A methionine on a helix of Chlamydiota carbonic anhydrase lay among the leucines of a hydrophobic patch bordered by charged side chains. This patch was the target site for a nanobody, which was modelled as reaching it mainly through its CDR2 and CDR3 loops.

Target sequence: MTRIFFLLFLAIASLEAAQTPGEGLKRLQKGNKRFVDEALLHPDRTEERRLSLVEAQSPYAVIVTCSDSRVVPEVIFDEGLGDLFVIRVAGNVVGPTERESVEYAVDHLGPVIVVVMGHEKCGAVEAVIEGQIRDIPEIAAFIKPSVKEAKSMKSADLLRLSTELNALKMRALLLKSSIVDKKVRAKSIAVHAAFYNQQTGVVEFLGPVQK

Starting nanobody sequence: QVQLQESGGGLVMTGGSLRLSCAVSGRNVDDLNSAWFRQAPGKEREFVSGMITAINYPYSADSVKDRFTISRDKTKNTVYLQMNSLKPEDTAVYYCAAQDEDTGKLISDPDGLDYWGQGTQVTVSS

Computed backbone of the complex, before any changes:
């Protein structure tokens, strides 16, 4: 009896990948707490893990974030091979190719959570604020509405406000996808916006489910 | 169906204070971005104060900055506008408005708001 429960716990432990949006959020938050506390576990990084993924992947989360070299989702969330489906683009914008990447993951890979994560001192957002956008016209086009809105608010911290609004608007774009919307209405996924604070290491989740 | 009902308007003397309330029904106030607009006789409806709920960020138009503050109370499902140091030029009908937070539209633009109250009159006498 005890041996059977032990084997069941090992099988359940291997299925501890988040199965609900709430569990996905908690797993991301716990991993980020390990990062903040310098208590990293470095999970899912063995040769055995790598080989186990040759035929298929089953990430529990989709992360849309900046390409900034300081923003590394698997490090910030203390995850490993096959845990996260990551889309990295300057300014964490959701253009057509990013949207399609999220849709592919949502439709085919079974994640329970999608996060659009902006970050402190984002160079792409700063470039749009400063009007230095000649080299990034397509990315800038997605960020400009958020910067315009933030400027109208006359914030003391224009860069942070613009970055948060950008993540919220990119989340809103994902929610307009019929594929994403169907999964959200079915409650099989949740779509969040977040802000990575580089000074504290904390990922702050934005929106109606944040307490 | 989301419904917004303003209250708390009335007559007040210059330099006085008033708090407007906007009762929200049919939705949790935390699931909406909120705004106050006003319209004086013969003028266009103008933005007064707004709240980006996802980041708990209140802000006000320059004309009322430092005098008017938007807030909300989840327990009462109500949005407020605290108006201090009132002036005769603040005389207007005040409207509560809201938008679904996932639309991405500006709350400072009347066209960006999905729901409107019927308005409450504020009159500031000299």

No assay stood behind these results, as every structure and every outcome was computed. Each mutant was made from, and compared with, the best design up to that point, called the parent sequence. Residues were numbered sequentially along each chain, not by an antibody scheme, and all replacements were in the nanobody.

The first mutant was Tyr57Ala/Ile107Leu. Tyr57 in CDR2 had rested against the target's Met153 and Leu161, while Ile107 in CDR3 had only grazed its Glu149. Relative to the parent sequence, the pair was predicted to be neutral for binding, and it was not kept. Ala57 hardly reached Met153, but the nanobody's Ile52 gained contact with the target's Leu165, which may have offset the loss of the ring.

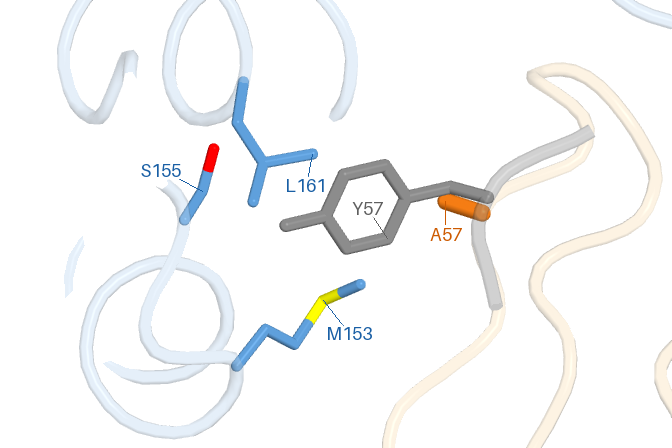
Tyr57Ala is shown with the old side chain in gray, the new one in orange, and target residues Met153, Ser155 and Leu161 in blue. Throughout, dashed lines are the polar contacts of just the one model drawn; the text counts only contacts that most of the models share.

Ile52Leu exchanged a CDR2 residue that lay against the target's Met153 for its isomer. The modelled grip on the target loosened greatly. Leu52 still met Met153, so the contacts did not explain the loss. Isoleucine branches closer to the backbone than leucine does, and that shape may have mattered to the fit of the loop.

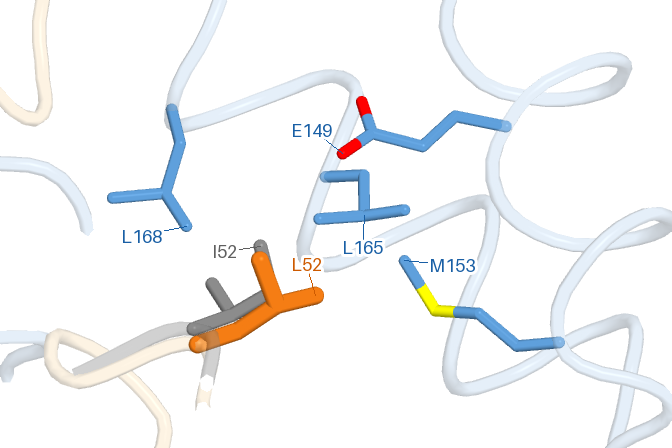
Ile52Leu is shown with target residues Glu149, Met153, Leu165 and Leu168.

Tyr57Ala was then made alone, again removing the ring that had covered the target's Met153 and Leu161. It made predicted binding weaker. Alanine lost Leu161 and only brushed Met153, presumably leaving hydrophobic surface uncovered. Comparison with the first mutant suggested that Ile107Leu had compensated there, showing how a neutral pair can conceal a costly replacement.

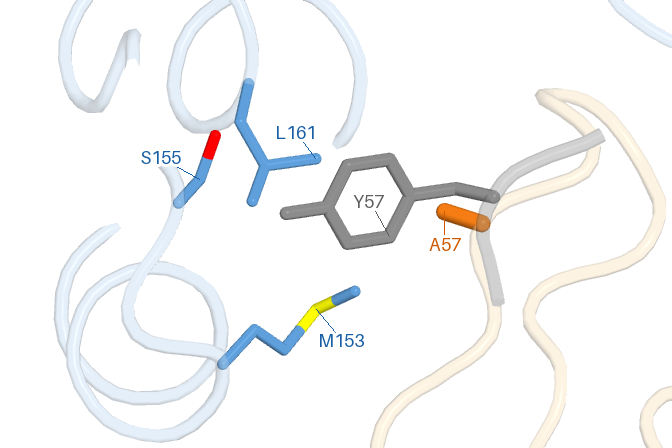
Tyr57Ala is shown with target residues Met153, Ser155 and Leu161.

Tyr57Ile/Gly104Gln changed the same tyrosine along with a CDR3 glycine whose backbone had formed a hydrogen bond to the target's Lys169. The combination was predicted to be detrimental to binding. Ile57 held on to Met153 but not Leu161, while Gln104 kept the hydrogen bond and reached the target's Leu173. The nanobody's Leu106 also met the target's Lys148, and its Ile107 gained a backbone hydrogen bond to Glu149. These additions did not rescue the mutant, and the cost could not be assigned to either replacement alone.

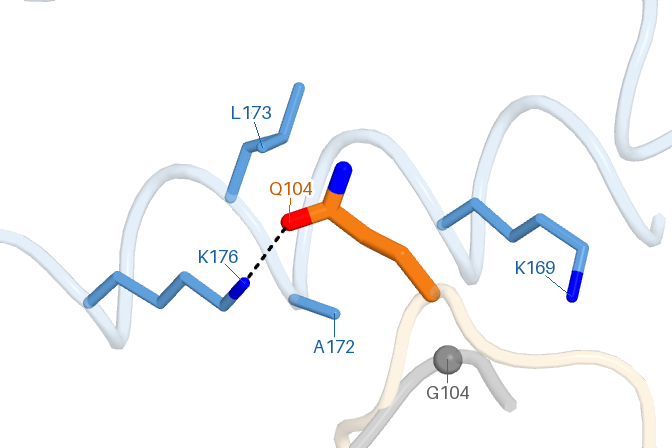
Gly104Gln is shown with target residues Lys169, Ala172, Leu173 and Lys176.

Thr103Ser removed a methyl group from a CDR3 residue that had lightly touched the target's Ala172 and Lys176. The predicted grip tightened, and this mutant became the parent sequence. Serine made the same faint contacts, so the interface offered no clear reason. The unbranched side chain may have let the loop settle more easily.

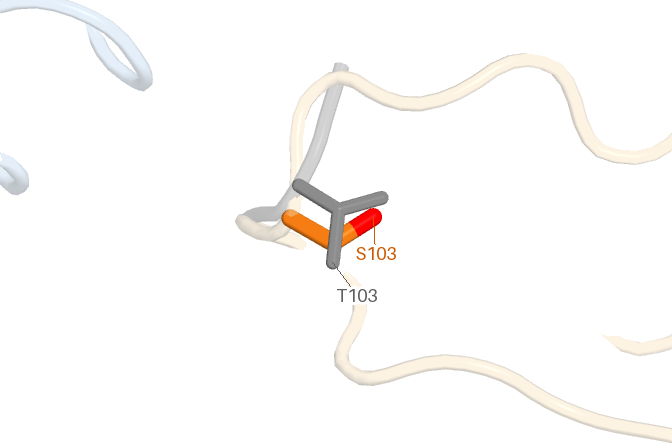
Thr103Ser is shown with no target residue near enough to be drawn.

Asp100Ser took a negative charge from a CDR3 position that had no lasting contact with the target. It made computed binding stronger and joined Thr103Ser in the parent sequence. Ser100 did not engage the target either, so the benefit was presumably indirect, through loop shape or overall charge.

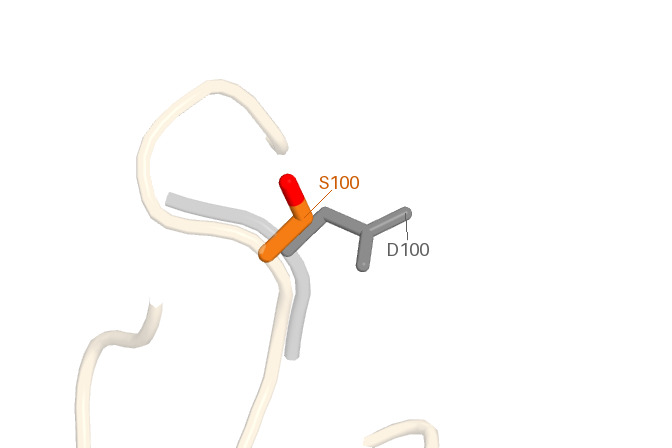
Asp100Ser is shown with no target residue within drawing distance.

Gly104Pro put a rigid ring at the position whose backbone had bonded to the target's Lys169. Relative to the parent sequence, it was expected to harm binding. Proline preserved the bond and added contact with the target's Ala172. Glycine can adopt backbone angles that other residues cannot, and the loop may have needed that freedom.

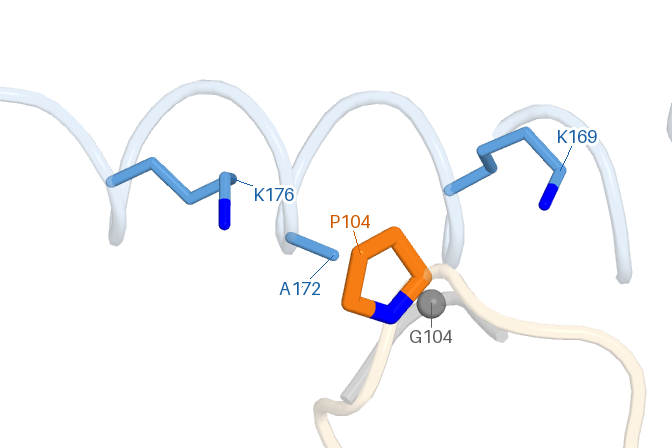
Gly104Pro is shown with target residues Lys169, Ala172 and Lys176.

Pro58Gly/Gly112Ala altered a position in CDR2 and another in CDR3, neither in steady contact with the target. The modelled grip loosened. The new residues also stayed clear of the target, leaving the result unexplained by contacts. Both replacements changed backbone flexibility, so either could have disturbed its loop.

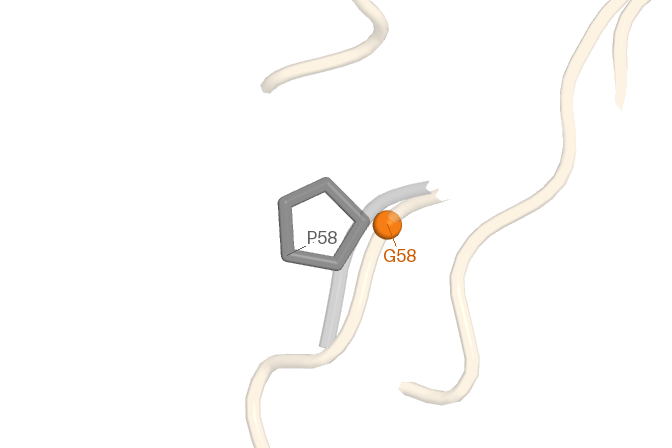
Pro58Gly is shown with no target residue close enough to appear.

Lys105Glu/Leu106Ile changed neighbors in CDR3. Lys105 had found no steady partner, whereas Leu106 had leaned on the target's Glu149. The pair made predicted binding stronger, and both entered the parent sequence. Glu105 formed a salt bridge with the target's Lys176, and Ile106 stayed against Glu149. Giving up a positive charge near the target's lysines was a plausible advantage, but this mutant could not separate it from the change of shape at position 106.

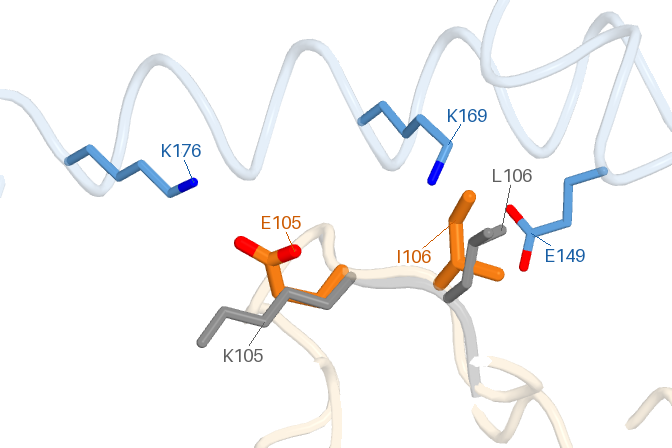
Lys105Glu/Leu106Ile is shown with target residues Glu149, Lys169 and Lys176.

Gly104Ala added just a methyl group to the glycine that had bonded to the target's Lys169. It was predicted to be detrimental to binding. The backbone hydrogen bond survived once more. That even alanine carried a cost suggested a need for glycine's small size or conformational range.

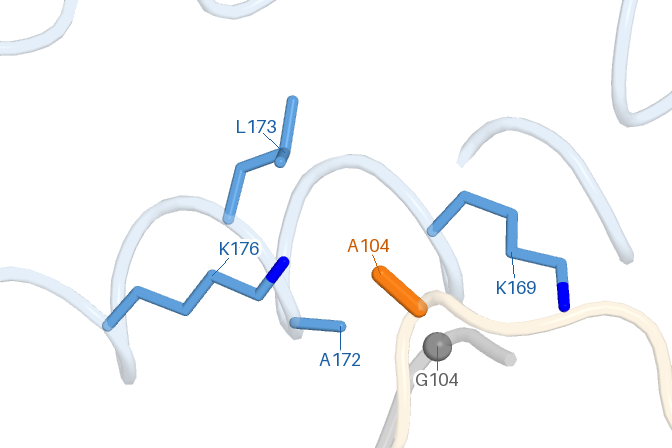
Gly104Ala is shown with target residues Lys169, Ala172, Leu173 and Lys176.

Ile55Arg placed a long, positive side chain in CDR2, where isoleucine had nestled against the target's Glu164 and Leu206. The computed grip loosened sharply. The model gave no reliable bound arrangement, so no new contacts could be read. Although Glu164 offered an opposite charge, arginine probably fitted poorly among the surrounding leucines.

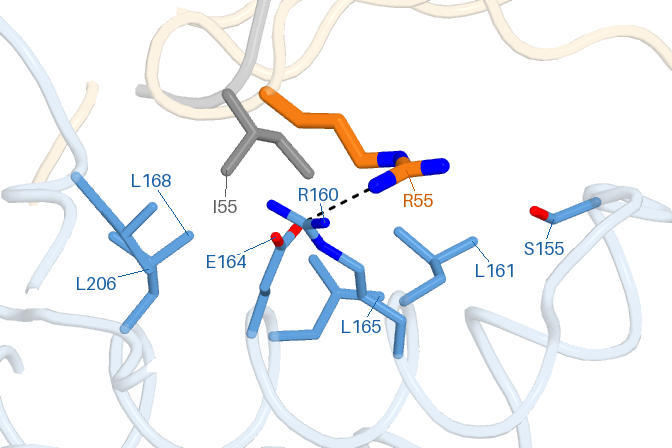
Ile55Arg is shown with target residues Ser155, Arg160, Leu161, Glu164, Leu165, Leu168 and Leu206.

Ile55Met/Asp102Tyr replaced the same isoleucine together with a CDR3 aspartate that had rested on the target's Leu175. It made predicted binding far weaker. Met55 spread across the target's Leu161, Glu164, Leu165 and Leu168 but lost Leu206, while Tyr102 kept Leu175 and reached the target's Gln210. A need for a compact, branched residue at position 55 would fit both this mutant and the arginine one, although the tyrosine could also have caused the loss.

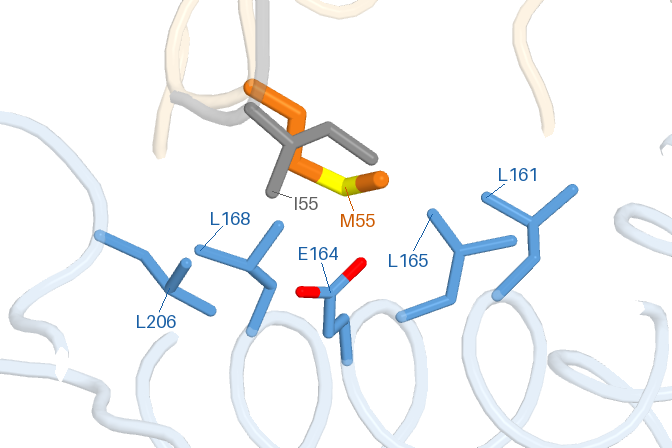
Ile55Met is shown with target residues Leu161, Glu164, Leu165, Leu168 and Leu206.

Glu105Gly removed the side chain that had paired with the target's Lys176. It was expected to be neutral for binding, and the parent sequence kept its glutamate. The salt bridge vanished, as did the contact of the nanobody's Ile52 with Met153. In exchange, backbone hydrogen bonds linked the nanobody's Gly105, Asp102 and Ile107 to the target's Lys169, Lys176 and Glu149, respectively. Either these made up the difference or the salt bridge had contributed little.

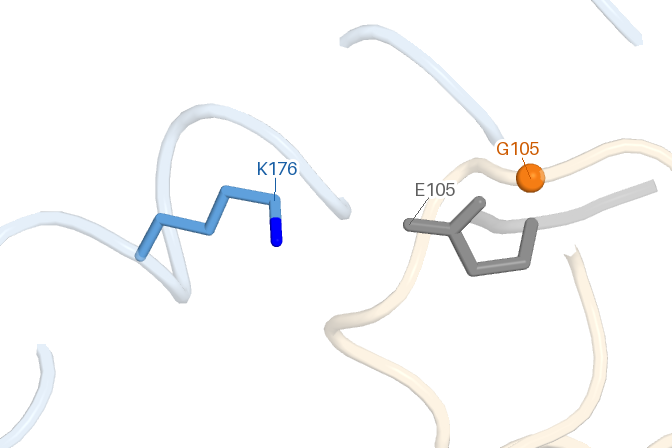
Glu105Gly is shown with target residue Lys176.

Glu101Pro replaced a CDR3 glutamate that had formed a salt bridge with the target's Arg171 and lain against its Pro208. The modelled grip neither tightened nor loosened appreciably, and the replacement was not kept. Proline only skimmed the target's Arg171 and Ala172, but the nanobody's Asp102 took over the salt bridge, which probably cushioned the change.

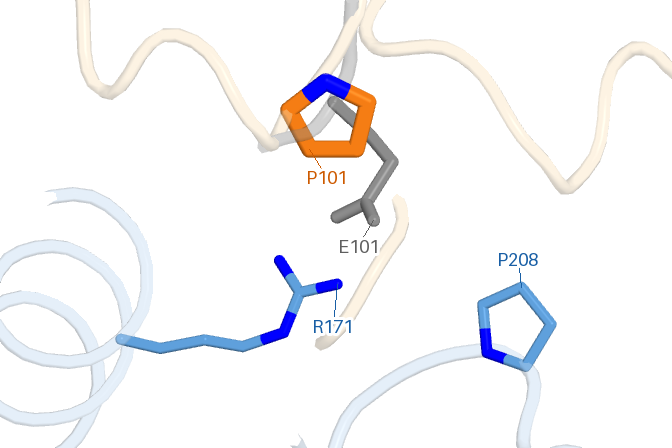
Glu101Pro is shown with target residues Arg171 and Pro208.

Ser34Thr added a methyl group at a CDR1 position that had no regular contact with the target. It left predicted binding about the same and was not carried forward. Threonine likewise stayed out of the interface, and the extra bulk seemed to be tolerated.

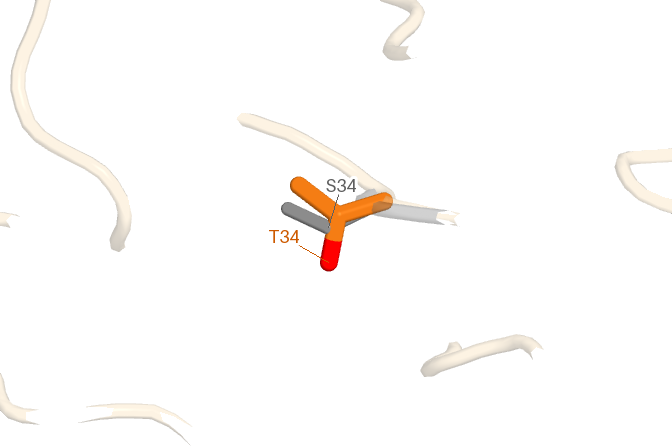
Ser34Thr is shown with no target residue near enough to be included.

Asp31Glu/Gly104Ala lengthened a CDR1 residue that had grazed the target's Pro208 and again replaced the glycine bonded to its Lys169. Relative to the parent sequence, the pair was predicted to impair binding. Glu31 made no steady contact, Ala104 kept the backbone bond, and the nanobody's Glu101 lost its packing against Pro208. Since Gly104Ala had been unfavorable alone, it could have accounted for the result.

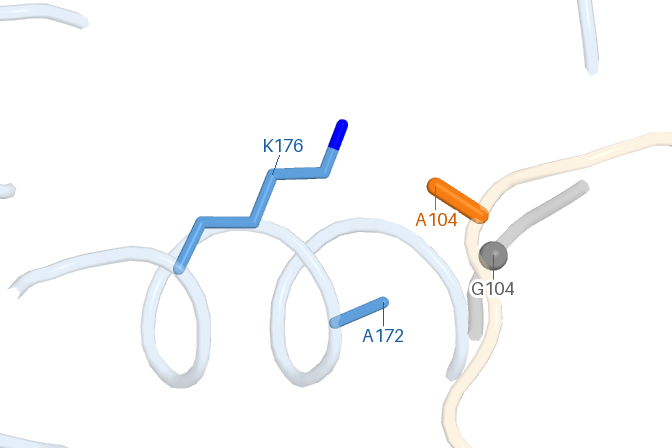
Gly104Ala is shown with target residues Ala172 and Lys176.

The best design overall was Asp100Ser/Thr103Ser/Lys105Glu/Leu106Ile, with all its replacements in CDR3. It was predicted to bind far better than the starting nanobody, and its interface was modelled with confidence.

Final nanobody sequence: QVQLQESGGGLVMTGGSLRLSCAVSGRNVDDLNSAWFRQAPGKEREFVSGMITAINYPYSADSVKDRFTISRDKTKNTVYLQMNSLKPEDTAVYYCAAQSEDSGEIISDPDGLDYWGQGTQVTVSS

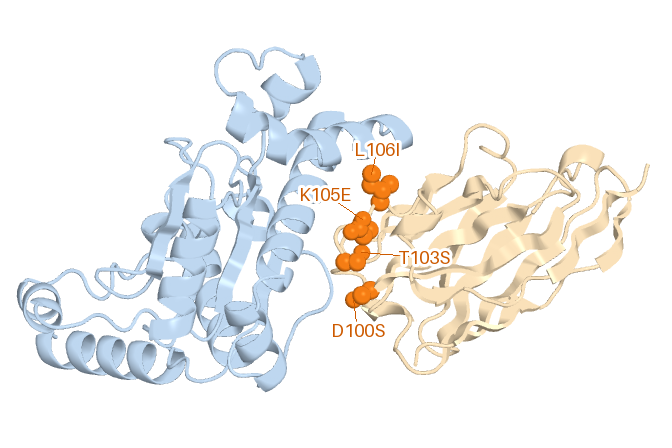
The whole final complex is shown with the target in pale blue, the nanobody in pale orange, and the side chains that differ from the start as orange spheres.

Taken together, the predictions favored a binder that met this target's hydrophobic patch with a precisely shaped CDR2. That meant isoleucine at position 52 against the target's Met153 and Leu165, isoleucine at 55 against Glu164 and Leu206, and a large aromatic side chain at 57 over Met153 and Leu161. The nanobody's Ala54 touched Leu168 and bonded backbone to backbone with Gly207, its Tyr59 lay on Met153, and its framework Asp62 paired with Lys154, although these positions were never varied.

In CDR3, the predictions favored small serines at 100 and 103, glycine at 104 for the backbone approach to the target's Lys169, and Glu105 together with Ile106, facing Lys176 and Glu149. Acidic side chains suited the target's Arg171 and Lys176, but either salt-bridging glutamate could be replaced at little predicted cost, with neighbors forming new bonds. The changes to avoid were any side chain at 104, leucine at 52, arginine at 55 and an uncompensated loss of the ring at 57, along with the pairs Ile55Met/Asp102Tyr and Pro58Gly/Gly112Ala. Additional contacts alone were a poor guide to stronger predicted binding, which seemed to depend more on side-chain shape and loop conformation.